User: Which surface does this nanobody cover on its target, an ArsR/SmtB family transcription factor from Aquimonas?

Target: MQSDLALRRLAALAQPTRLALFRRLLRRGSEGVSASWLMAEFGIGGTALSFHLKALLRAGLIDGVSSPDGPRYRAQPRALGELLEAIAAECCIEAERGCDLDRRSNPPTTATLAVPLRTQEPLHAPA

Starting nanobody: QVQLVESGGGLVQAGGSLRLSCAASGSISSDYIMGWYRQAPGKQRELVATIDDDGVTLYADSVKGRFTISRDNAKNTVYLQMNSLKPEDTAVYYCRHLDLGDDGLKAYWGQGTQVTVSS

Predicted complex (target, then binder):
Amino acid sequence: MQSDLALRRLAALAQPTRLALFRRLLRRGSEGVSASWLMAEFGIGGTALSFHLKALLRAGLIDGVSSPDGPRYRAQPRALGELLEAIAAECCIEAERGCDLDRRSNPPTTATLAVPLRTQEPLHAPA
Amino acid sequence: QVQLVESGGGLVQAGGSLRLSCAASGSISSDYIMGWYRQAPGKQRELVATIDDDGVTLYADSVKGRFTISRDNAKNTVYLQMNSLKPEDTAVYYCRHLDLGDDGLKAYWGQGTQVTVSS
């Protein structure tokens, strides 16, 4: 992943409402949810929601999918995995002895970084 | 309502180039994301590239560096320049317009154009 996309993804998540939206969409899974569901759940109007969703969409962190009732939004968990890998790789690029962050600061490891989804903690597996 | 007309598909040899066009007409919001998706037989439709009203682009990893999305604001038309084509790029390519207006998200799709890359 190039630095421009990594920065765009970080910037998209660096806002309380967008982070909350993204985490909720991760928990809702591949079926996604409607715009009206998100407006009701977060207590925000359509204009505010569209503003936040556009930032997430242009970063590739979410996408819209077709449904009989109109488009639904869903998270792209692979995009989060790619971002985390890109950050970790840049940390260790110049380390000749390997990255101490990977070895010394691996407390409960990827489980610490992969915040489990609310129910099955399933997103730690495939990237 | 938004109508989308795709053109530019066809048969091309591996390593060749094609340019797809998607002309949008109707009630077009000033706040939108347009782009291209593709679907190969037996596979799910996948994102290829998008461009928004500010010109911000997004590419799938599989096409980055080979495909370029652009737009002509005066014609409400989005283009996909596809270079260094591979047989794996063979698919029906669909244009999508996401209207981000105040009435909530509305998605419009074109009918698709076939791209076939022979080895």

Expert: It covers a positively charged helix bearing target K54 and R58, plus neighbouring strands bearing D63, S66, P71 and Y73. All structures and outcomes here are computed, with no experimental check. Numbering is sequential along each chain, and each trial builds on the parent, the best design so far.

User: What does D52->W/D102->T do?

Expert: It is far inferior by the score. The substitutions remove CDR2 D52's salt bridge to target R58 and alter CDR3 D102, which hydrogen-bonds to target T47. Lost charge may matter, but no reliable pose emerges.

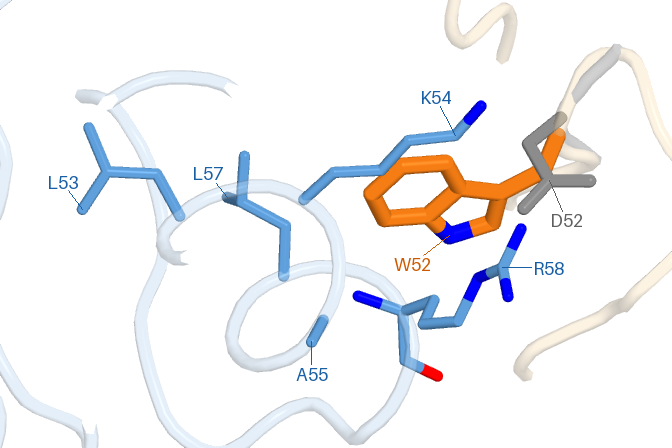
D52->W on the parent's pose, old side chain gray and new orange, with target K54, L57 and R58 in blue. In every panel, a dashed line is a polar contact in that particular model; the text counts only contacts that most of the models share.

User: And L100->H/D102->Q?

Expert: By the score, this is far inferior. In the parent's CDR3, L100 rests against target K54, and D102 bonds to target T47. Polar histidine may suit lysine's hydrocarbon stem less well, though its placement is uncertain.

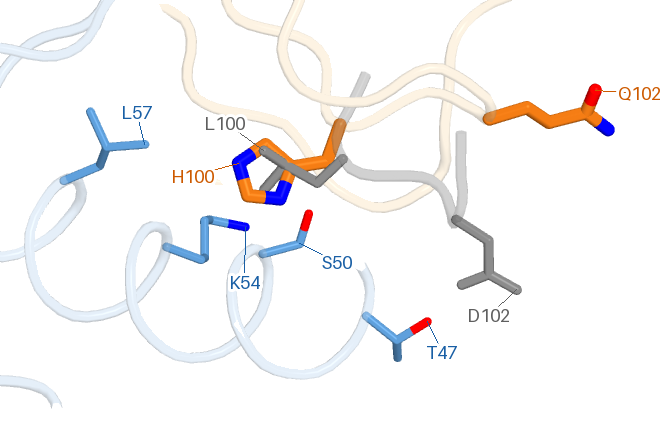
L100->H/D102->Q with target T47, S50 and K54.

User: How about D52->Y/V56->D?

Expert: The variant is far inferior by the score. Both original residues meet target R58, D52 through charge and V56 through packing. Moving the acid apparently fails to compensate, but no dependable pose shows why.

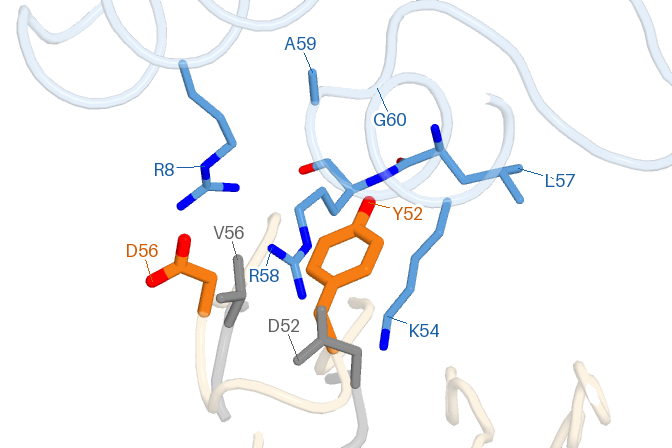
D52->Y/V56->D on the parent's pose, near target K54 and R58.

User: What of V56->R/L58->D?

Expert: That pair is far inferior by the score. Charges replace two nonpolar CDR2 residues lying against target R58 and G60, respectively. The new arrangement is unresolved, and either substitution could be responsible.

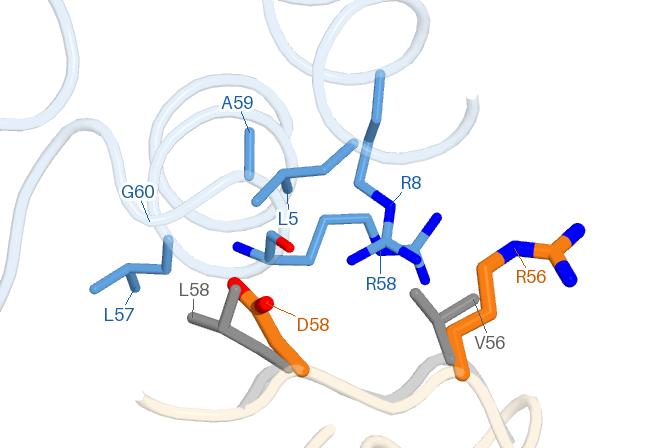
V56->R/L58->D on the parent's pose, near target R8, R58 and G60.

User: How does Y32->T/D102->N fare?

Expert: It comes out far inferior by the score. CDR1 Y32 only grazes target K54, so disturbing D102's bond to target T47 is a plausible cause, although the tyrosine might support its own loop. No trustworthy pose settles this.

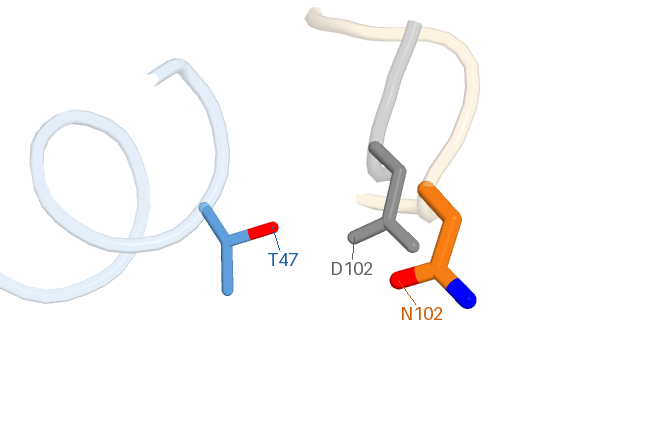
D102->N on the parent's pose, beside target T47.

User: And R96->K/A107->Y?

Expert: It is inferior by the score. CDR3 R96 forms a salt bridge with target D63 and bonds to target G64's backbone, while binder A107 touches target P71. Lysine may not manage both bonds, or tyrosine may crowd the strand; the pose is uncertain.

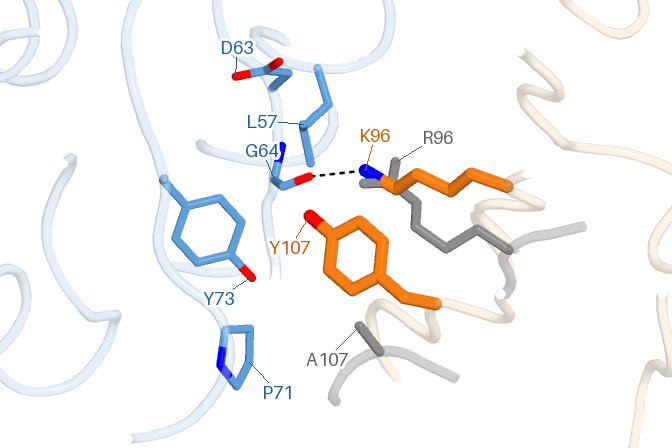
R96->K/A107->Y with target D63, G64 and P71.

User: What happens with D53->F/L100->P?

Expert: The result is far inferior by the score. CDR2 gives up a salt bridge to target K54, and proline replaces the leucine against that lysine, possibly distorting CDR3. The variant cannot be placed reliably.

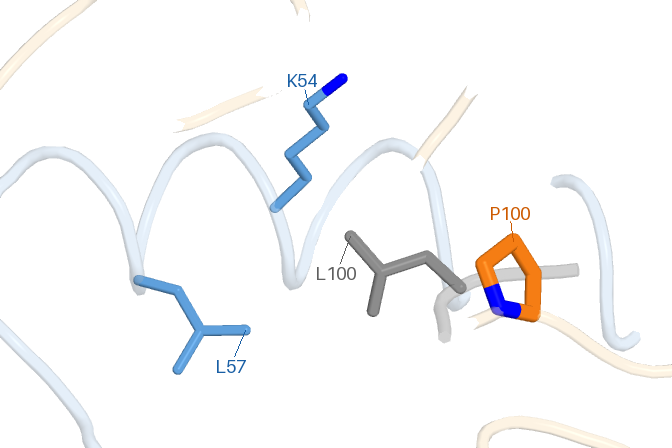
L100->P on the parent's pose, near target K54 and L57.

User: What about D54->E/L100->V?

Expert: It is about level by the score, so the parent stays. CDR2 E54 keeps the salt bridge to target R58, and V100 meets target S50 as well as K54. Preserving charge and nonpolar character appears tolerable.

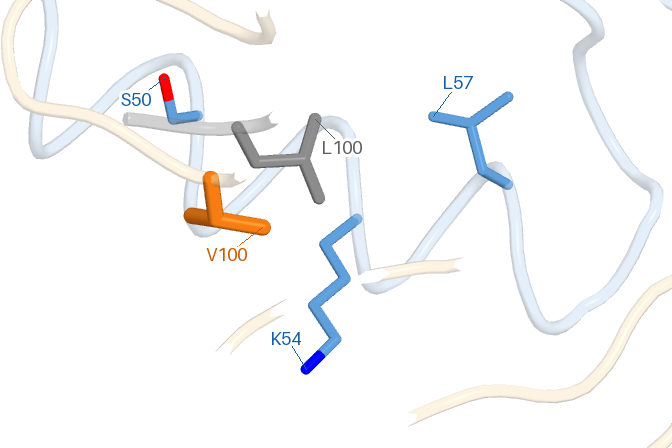
L100->V with target S50, K54 and L57.

User: And G104->D/A107->E?

Expert: This is superior by the score and becomes the parent. In CDR3, E107 trades alanine's contact with target P71 for hydrogen bonds to target S66's side chain and backbone. Position 104 has no stable partner before or after. The pose shifts: binder D103 reaches target T47 and S50, while binder D31, Y37 and W109 lose bonds to target K54, D63 and S66, respectively. The glutamate may help, but is not tested alone.

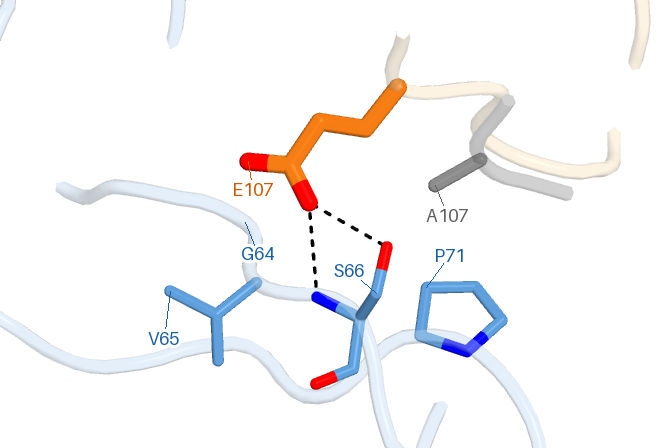
A107->E with target S66 and P71.

User: How does D54->N/L100->N do?

Expert: By the score, it is far inferior. In this parent, D54 pairs with target R8 and R58, and L100 lies against target K54 and R58. Asparagine offers neither the charge nor the nonpolar surface, which may explain why no convincing pose appears.

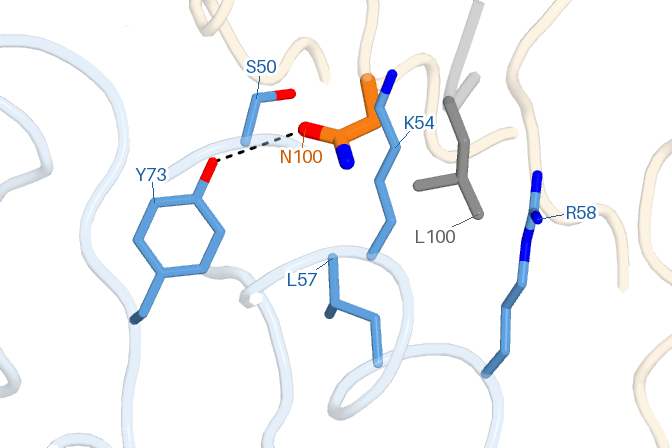
L100->N with target K54, L57 and R58.

User: What does D103->F/L105->F give?

Expert: A design superior by the score, which is carried forward. In CDR3, F103 exchanges aspartate's hydrogen bond to target T47 for packing against target A35, M39 and G46. F105 keeps leucine's contacts with target G64, P71 and Y73, adding V65 and a backbone bond to Y73. Binder D104 also engages target P71 and Y73. The rings plausibly bury more nonpolar surface.

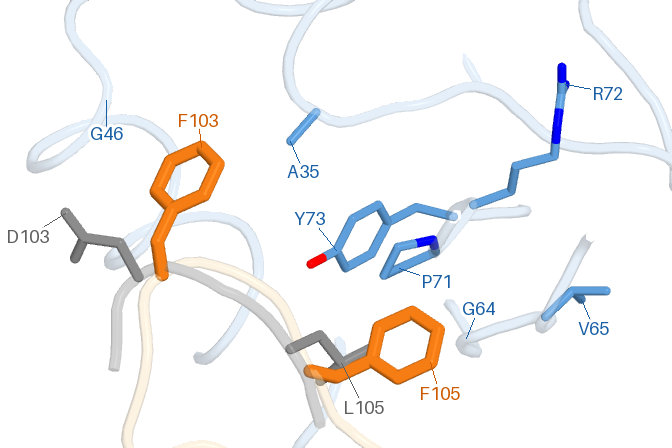
D103->F/L105->F with target A35, G46, V65 and Y73.

User: And V56->R/F103->N?

Expert: This trial is superior by the score and supplies the new parent. N103 keeps the packing and backbone bond at target S50 but loses the ring's other contacts. R56, like the valine, touches target R8, now bringing like charges together. Binder T57 gains a backbone bond to that arginine, while binder D52 loses its salt bridge there. These contacts do not readily explain the gain.

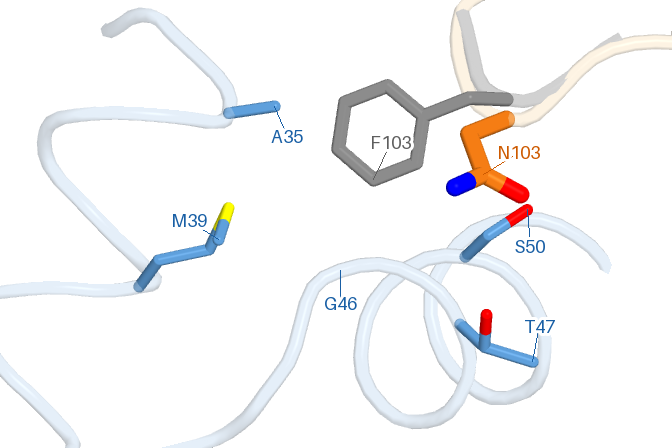
F103->N with target A35, M39 and S50.

User: What about Y59->L/L100->W?

Expert: It proves far inferior by the score. CDR2 position 59 has no lasting target contact either way. W100 reaches target L57 as well as K54, but binder positions 100 and 102 lose backbone bonds to target K54, and N103 leaves target S50. The bulky ring may displace the loop.

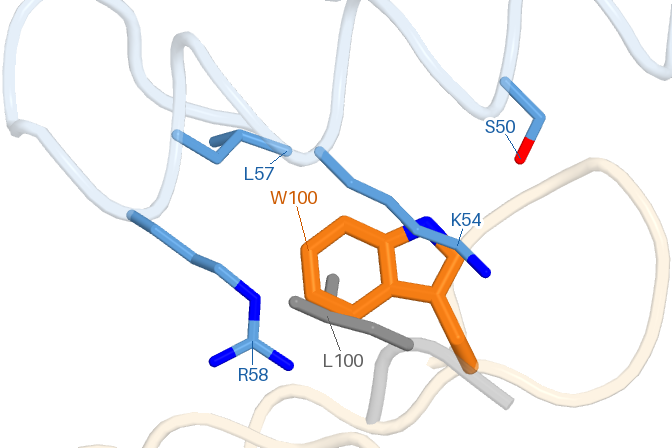
L100->W with target S50, K54 and L57.

User: How does D104->Y/F105->I compare?

Expert: It is far inferior by the score. Y104 touches target A35 instead of P71 and Y73, and I105 loses target V65 and the backbone bond to Y73. A poorer fit along the strands seems likely.

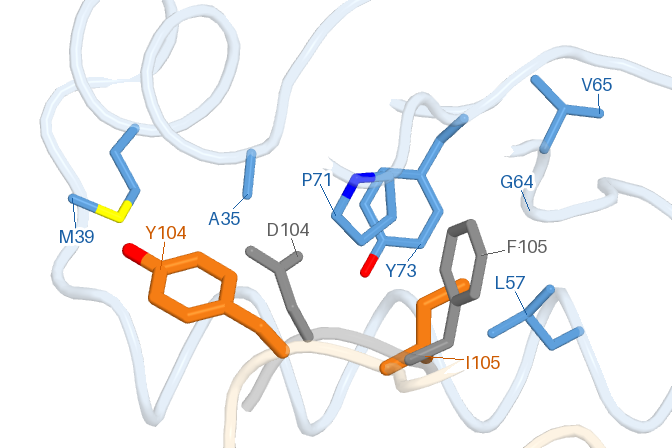
D104->Y/F105->I with target A35, V65, P71 and Y73.

User: And I33->Q/D53->I?

Expert: By the score, this is inferior. CDR1 I33 sits against target L57 and R58, whereas glutamine merely brushes L57. Binder positions 52 and 53 both lose salt bridges to target R58, so packing and charge may each contribute.

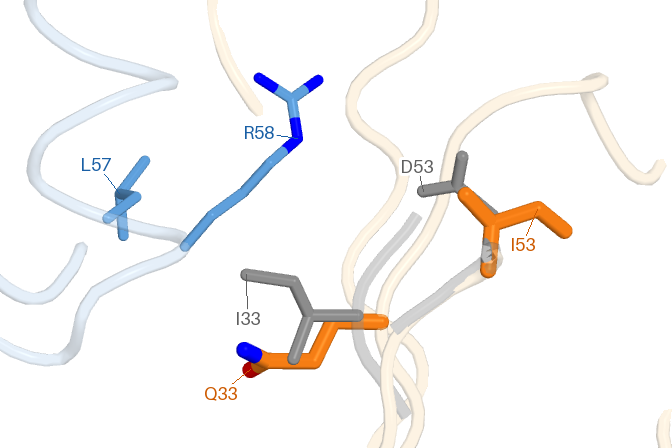
I33->Q/D53->I with target L57 and R58.

User: What comes of D31->S/Y32->P?

Expert: The pair is far inferior by the score. Serine drops the salt bridge that D31 now makes with target R58, and proline loses tyrosine's faint contact there. CDR3's backbone bonds to target S50 and K54 also vanish, suggesting a disturbance beyond CDR1.

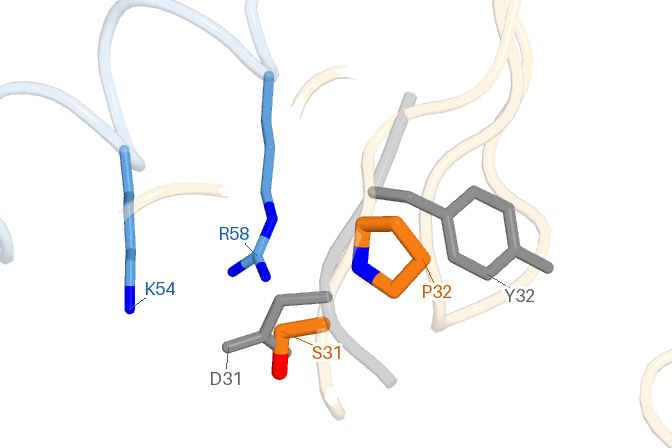
D31->S/Y32->P with target K54 and R58.

User: Which design is best overall?

Expert: The one carrying V56->R/D103->N/G104->D/L105->F/A107->E. It is far superior to the start by the score, with a confidently predicted interface.

Its sequence: QVQLVESGGGLVQAGGSLRLSCAASGSISSDYIMGWYRQAPGKQRELVATIDDDGRTLYADSVKGRFTISRDNAKNTVYLQMNSLKPEDTAVYYCRHLDLGDNDFKEYWGQGTQVTVSS

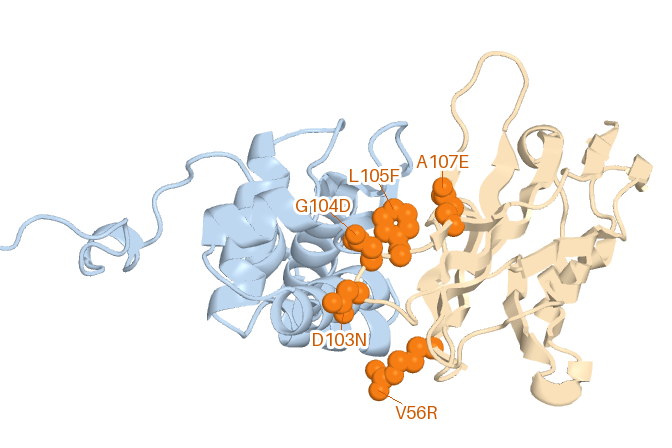
The whole complex, target pale blue and binder pale orange, with side chains that differ from the start as orange spheres.

User: What does this target want from a binder?

Expert: Along the helix, the predictions favor acids at binder 31, 52 and 53 around target R58, and another at 54. They also favor moderately sized nonpolar residues at binder 33 and 100, against target L57 and K54, with CDR3 placed to make backbone bonds at target S50 and K54.

Along the strands, they favor binder R96 opposite target D63, binder D104 bonding to target Y73, an aromatic ring at 105 over target V65, P71 and Y73, and binder E107 bonding to target S66. Binder 103 need not be large.

Designs that strip the helix-facing acids, put proline at 32 or 100, or make 100 polar or very bulky are predicted to do worse. Because every trial pairs two substitutions, these individual preferences remain inferences.